User: The target is a DUF1844 domain-containing protein from the PVC group: MPEASFSFFVTTLAMQATIALGDVPEPQTNKSQENLPQAKFIVDTLGMLQEKTKGNLTQEEAALIEGVLYELRMSYVQKTGGKK
The starting nanobody is: QVQLVESGGGSVQAGGSLRLSCAASGTTSSIHIIGWFRQAPGKEREGVAALEWKKGSTYYADSVKGRFTVSLDNAKNTVYLQMNSLKPEDTALYYCAALPLIREGGRVRFAKFYWGQGTQVTVSA

Here is the predicted structure of the unmutated complex.
């Protein structure tokens, strides 16, 4: 039984960021549920984790964090009107 | 593109069991991780359990370890959450979520979460 894993941790953070970005299918149809400062903090944290773990991840772990960072950063830029 | 449909929610007394289902369709071969999240009234959405689609590895929040089991039926592209020993604090709207990894020429291009509509679980004292 796995206790903790890089994949689970990254997935958990990515989901928290997705929620903070308001990118859920039906976020109760309320834009006020966005928390862009929190989203940025989580995205920056994932970026730091990617850098700190470079060279020490399995192929699947590296693919996961790379893919979630790409998507989250694109969404953040879109939510801020291209300014950050 | 992945579509997710949850089912199996309902009401049960504390100590009871329920089994949730999440039927996945679309580009299911690209799914890397799929799992269950929940949102209780007045609380933030939290992760409950997750499964790596290909490897079958499973992960659980501490609050549900030993009580909940996530599993995958590959033939039906359906993920289950077996919930045993339910407590009133497990009352929440339960969401299925999938994280596909989109690749181009063997290289990961992006990963995006897809969510279901949710299914209500209510546990009475």
């Amino acid at each position: 039984m796995p206790e903790a894993s890089f994949s689970f941790f990254v997935t958990t953070l990515a989901m928290q960021a997705t929620i903070a970005l308001g990118d859920v299918p039906e976020p109760q149809t309320n834009k006020s549920q966005e928390n862009l400062p929190q989203a940025k903090f989580i995205v920056d944290t994932l970026g730091m984790l990617q850098e700190k773990t470079k060279g020490n991840l399995t192929q699947e772990e590296a693919a996961l964090i790379e893919g979630v960072l790409y998507e989250l950063r694109m969404s953040y830029v879109q939510k801020t009107g291209g300014k950050k | 593109q992945v579509q997710l449909v949850e089912s199996g929610g309902g009401s049960v007394q504390a100590g009871g069991s329920l089994r949730l289902s999440c039927a996945a369709s679309g580009t299911t071969s690209s799914i890397h991780i799929i799992g269950w999240f929940r949102q209780a009234p007045g609380k933030e959405r939290e992760g409950v359990a997750a499964l790596e689609w290909k490897k079958g590895s499973t992960y659980y929040a501490d609050s549900v370890k030993g009580r909940f089991t996530v599993s995958l039926d590959n033939a039906k592209n359906t993920v289950y959450l077996q919930m045993n020993s339910l407590k009133p604090e497990d009352t929440a709207l339960y969401y299925c979520a999938a994280l596909p990894l989109i690749r181009e020429g063997g290289r990961v291009r992006f990963a995006k979460f897809y969510w279901g509509q949710g299914t209500q679980v209510t546990v009475s004292a």
Where do they meet?

Expert: Mostly along the target's helices. Binder CDR2 covers target F8, CDR1 and CDR3 reach T11 and the stretch from E60 to E71, and framework residues lie against M15 and I19. Numbering runs sequentially along each chain, without an antibody scheme. All structures and binding effects here come from computation, not experiment.

User: What does L101→N in CDR3 do?

Expert: Predicted stability is essentially unchanged, so the starting design remains the parent. Leucine rests against target L64, while asparagine finds no lasting partner. That hydrophobic contact seems dispensable in this background.

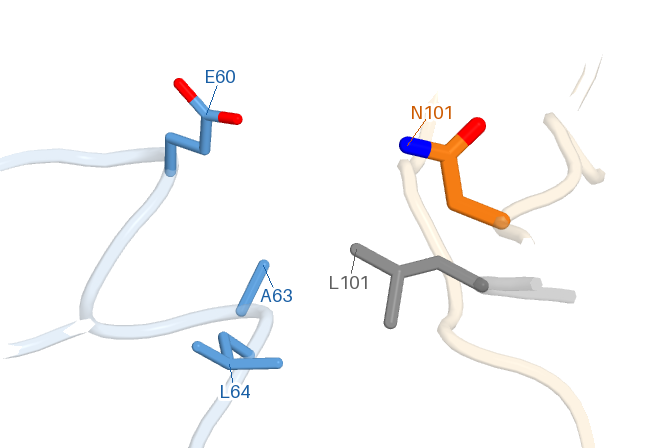
Binder L101→N near target E60, A63 and L64, with the old side chain gray, the new one orange and target residues blue. In every panel, a dashed line is a polar contact in that particular model; some don't hold up in repeat predictions, and the text doesn't count them.

User: And Y59→I in CDR2 with F110→S in CDR3?

Expert: The pair is predicted to stabilize the complex and becomes the parent. Isoleucine keeps tyrosine's contact with target F8 but loses S5. Serine stays against target Y70 and adds a hydrogen bond to E71, while binder I33 and E52 gain contact with F8. Neither mutation can be credited alone.

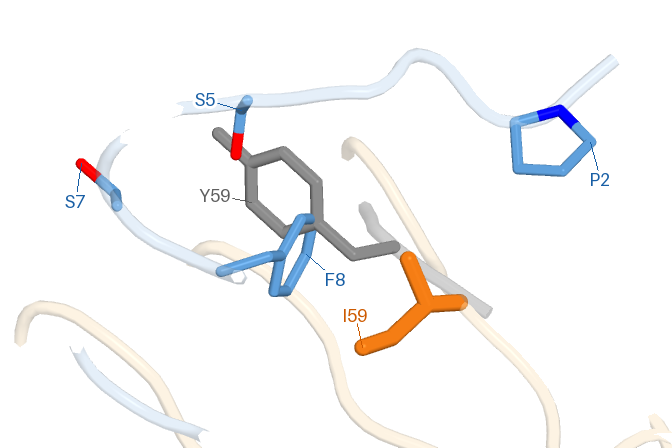
Binder Y59→I with target P2, S5, S7 and F8.

User: What about P100→A in CDR3?

Expert: This mutant is predicted to stabilize the complex and is carried forward. Neither residue holds a steady target contact, so the effect is probably indirect, perhaps through a freer backbone. Binder K112 gains a salt bridge to target E71 as S110 loses its hydrogen bond there, and binder F113 reaches target V68.

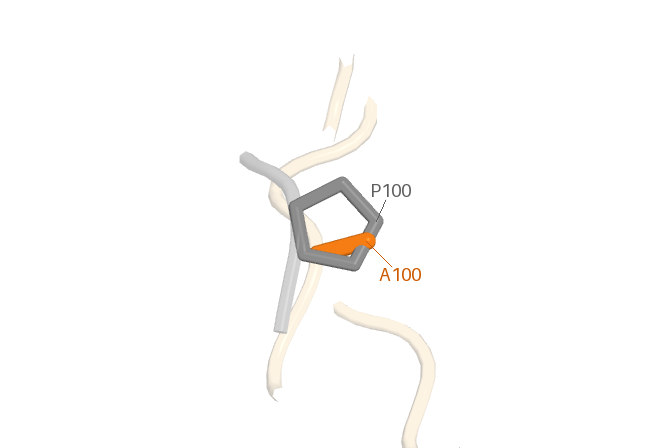
Binder P100→A, with no target residue close enough to draw.

User: How does S57→W in CDR2 fare?

Expert: It is predicted to destabilize the complex severely and is dropped. Serine grazes target F8, and the much larger tryptophan only brushes E3 and F8. Its bulk buys little packing, though the contacts do not explain so large a penalty.

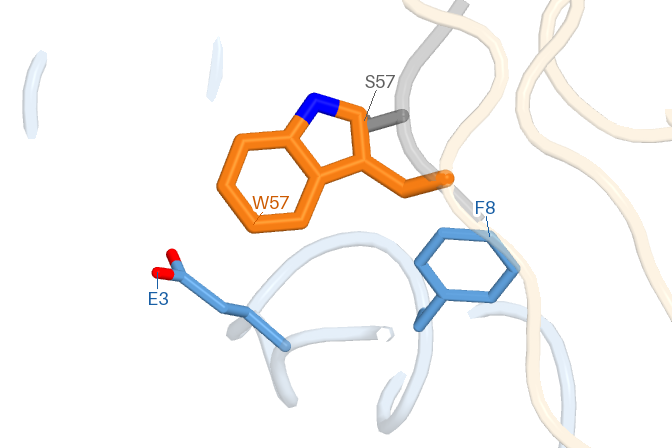
Binder S57→W with target E3 and F8.

User: What happens with L99→I in CDR3?

Expert: The prediction is that it stabilizes the complex, making this the new parent. Leucine touches target T11 and L64; isoleucine keeps both and adds M15 and V68. Branching nearer the backbone may fit this largely hydrophobic patch between helices better.

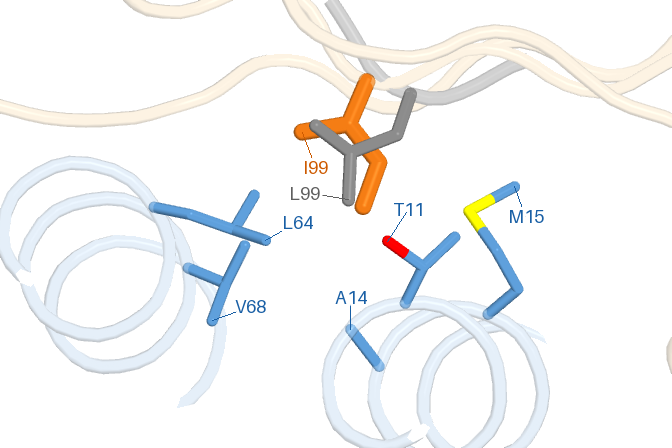
Binder L99→I with target T11, A14, M15, L64 and V68.

User: And E52→D in CDR2 with S110→A?

Expert: Together they are predicted to destabilize the complex sharply, so the parent stays. Glutamate's hydrogen bond to target S7 disappears, and aspartate sits near the like charge of target E60. Alanine only skims target G67, Y70 and E71, where serine rested against Y70. Repulsion or looser packing could each contribute.

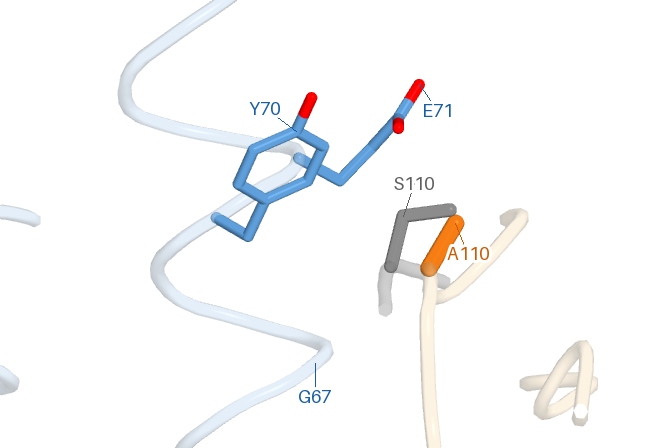
Binder S110→A with target G67, Y70 and E71.

User: What does I59→H do?

Expert: Histidine is predicted to stabilize the complex and is kept. It gives up isoleucine's contact with target E3, retains S5 and F8, and adds a hydrogen bond to S5. A polar ring plausibly suits this pairing of a hydroxyl and an aromatic neighbor. Binder R45 and G116 also gain hydrogen bonds to target Q28, while binder E52 loses its bond to target S7.

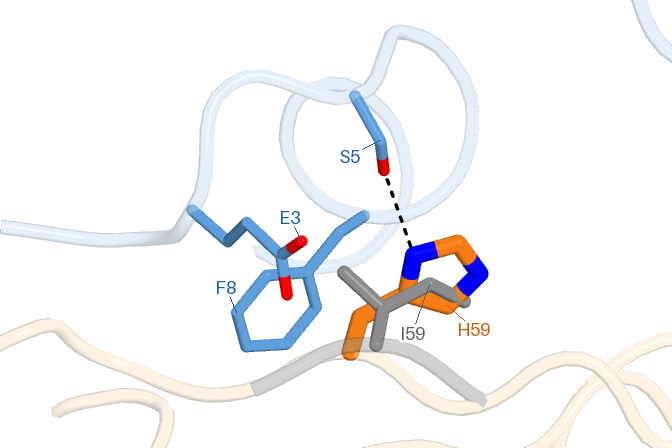
Binder I59→H with target E3, S5 and F8.

User: What about I33→F in CDR1 with F113→L in CDR3?

Expert: This mutant is predicted to destabilize the complex greatly and is set aside. Position 33 still touches target S7 and T11. At 113, leucine keeps target M15, T18 and E71 and adds A14, but loses V68 and L72. It may underfill the ring's space, although I33→F could also be responsible.

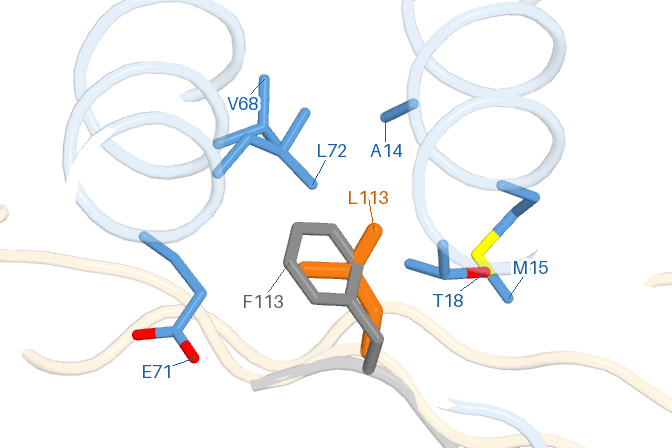
Binder F113→L with target A14, M15, T18, V68, E71 and L72.

User: And I33→L alone?

Expert: It is predicted to destabilize the complex heavily, leaving the parent in place. Leucine keeps target T11 but loses S7. Since the two side chains are isomers, shape probably matters here beyond hydrophobicity.

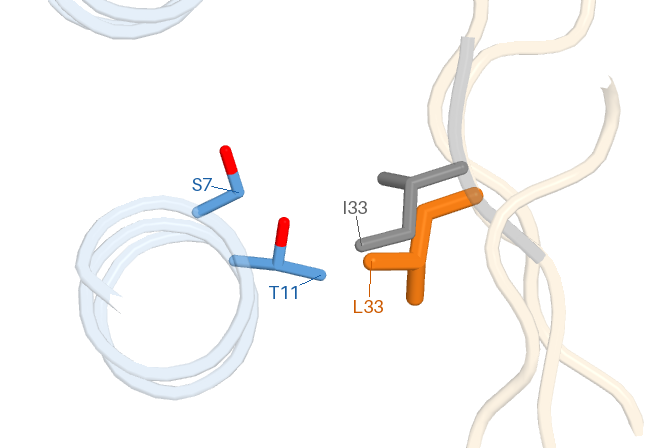
Binder I33→L with target S7 and T11.

User: How does E52→K fare?

Expert: The predicted effect is neutral, and it is not adopted. Glutamate now only grazes target S7, whereas lysine forms a salt bridge with target E60. Binder H59 loses its hydrogen bond to target S5, which may offset the gain.

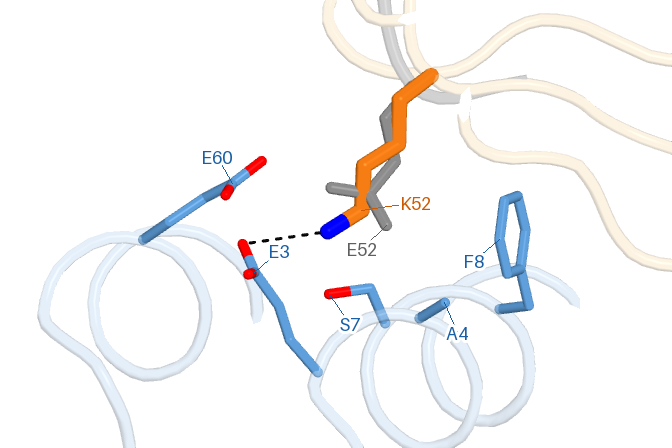
Binder E52→K with target E3, A4, S7, F8 and E60.

User: What about H32→Y in CDR1?

Expert: Predicted stability hardly moves, so histidine stays. Both rings lie against target E60 and L64, and tyrosine adds a hydrogen bond to S7. That bond may merely repay the cost of taking polar groups away from water.

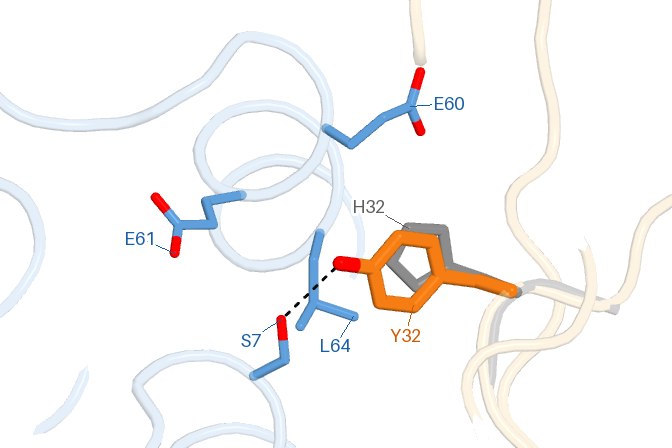
Binder H32→Y with target S7, E60, E61 and L64.

User: What does L101→P do?

Expert: Proline is predicted to destabilize the complex and is discarded. Leucine's contacts with target A63 and L64 vanish, as does binder K112's salt bridge to target E71. Asparagine also lacked contacts but was tolerated in an earlier parent, so proline's constraint on the loop may be the problem.

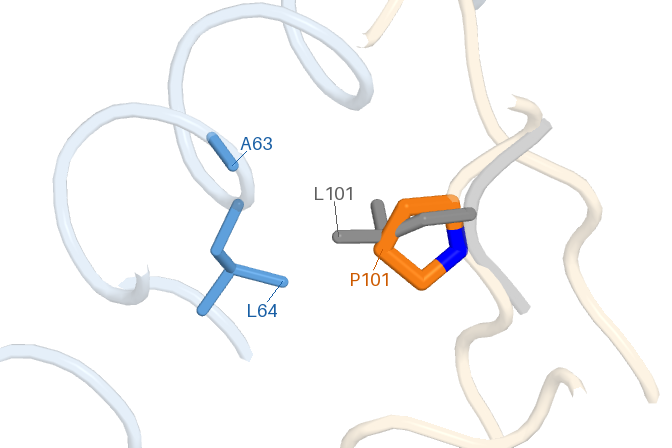
Binder L101→P with target A63 and L64.

User: And A50→V in CDR2 with R103→W in CDR3?

Expert: The complex is predicted to be about as stable as before, and the parent stands. Valine touches target F8 as alanine does. Tryptophan trades arginine's salt bridge to target E60 for contact with A63, and framework contacts with target Q28 are lost. The mutations could be individually neutral or cancel out.

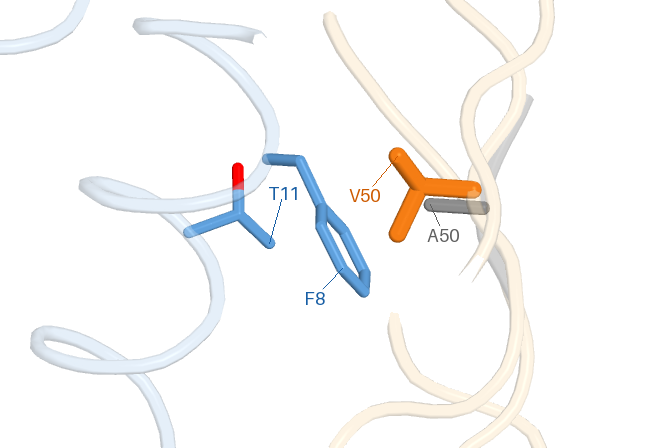
Binder A50→V with target F8 and T11.

User: What about R103→F with F113→R?

Expert: These are predicted to destabilize the complex strongly, and neither is kept. Position 103 again exchanges the bridge to target E60 for contact with A63. Arginine at 113 retains target M15 and L72 and hydrogen-bonds to T18, but loses V68 and E71. A charge in this largely nonpolar pocket is a plausible cause, though it is not tested alone.

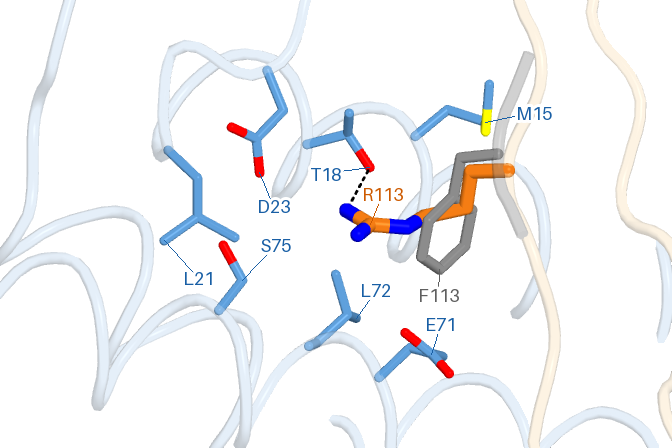
Binder F113→R with target M15, T18, L21, D23, E71, L72 and S75.

User: How does L101→F with S110→T fare?

Expert: The combination is predicted to destabilize the complex, so it is left behind. Phenylalanine keeps leucine's contacts with target A63 and L64. Threonine stays against target Y70 and adds a hydrogen bond to the G67 backbone. Binder H32 and V108 lose target E60 and E66, respectively, so added bulk may displace neighbors, but the two effects cannot be separated.

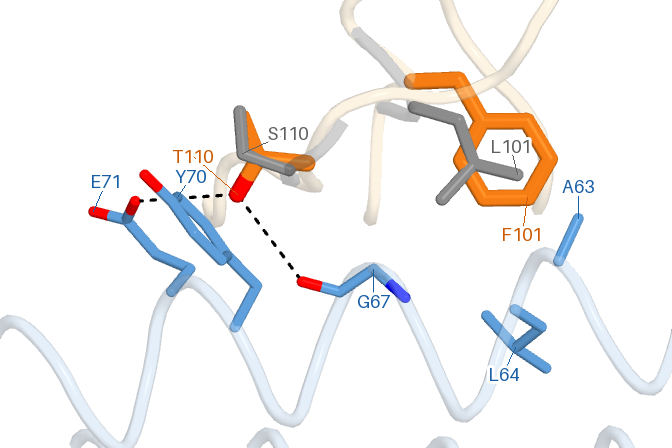
Binder L101→F and S110→T with target A63, L64, G67, Y70 and E71.

User: And E52→T?

Expert: No appreciable change in stability is predicted, and glutamate is retained. Its glancing contact with target S7 gives way to no steady contact at all. Together with the lysine result, this suggests position 52 contributes little in this parent.

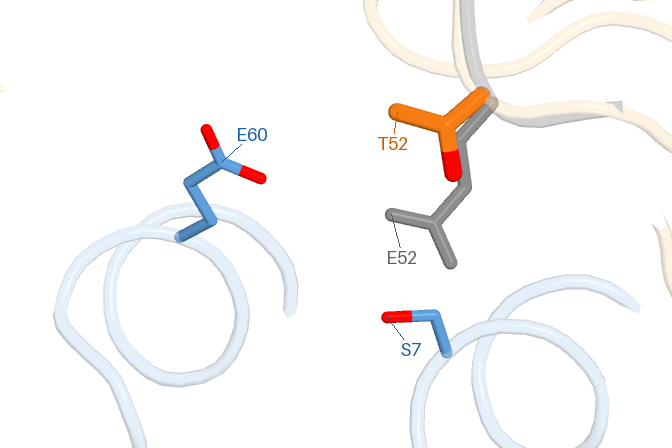
Binder E52→T with target S7 and E60.

User: Which design comes out best overall?

Expert: The one carrying Y59→H, L99→I, P100→A and F110→S. It is predicted to form a much more stable complex than the starting nanobody, and its modelled interface is confident.

Its sequence is: QVQLVESGGGSVQAGGSLRLSCAASGTTSSIHIIGWFRQAPGKEREGVAALEWKKGSTHYADSVKGRFTVSLDNAKNTVYLQMNSLKPEDTALYYCAAIALIREGGRVRSAKFYWGQGTQVTVSA

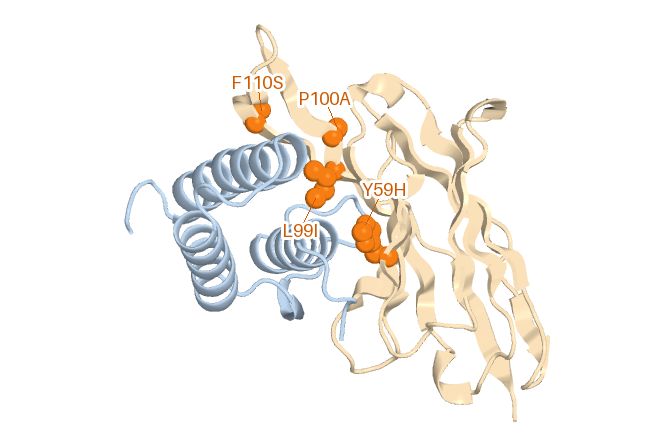
The whole final complex, with the target pale blue, the binder pale orange and side chains that differ from the start as orange spheres.

User: What does this target want from a binder?

Expert: The predictions favor closely fitted hydrophobic side chains at the center: isoleucine at binder 99 against target T11, M15, L64 and V68, and isoleucine at 33 against target S7 and T11. Binder F113, spanning target M15 to L72, also looks worth keeping, though its replacements always come with another mutation. Framework F37 and W115 complete the cover over target M15.

Around that core, they favor histidine at binder 59 beside target S5 and F8, and alanine over proline at 100. Serine at 110, against target Y70, is supported only in combination. Binder R103 and K112 complement target E60 and E71, but an extra salt bridge or hydrogen bond, as from binder K52 or Y32, need not improve predicted binding.

They argue against tryptophan at binder 57, leucine at 33 and proline at 101 and, less certainly, against leucine or arginine at 113 and aspartate at 52 near target E60.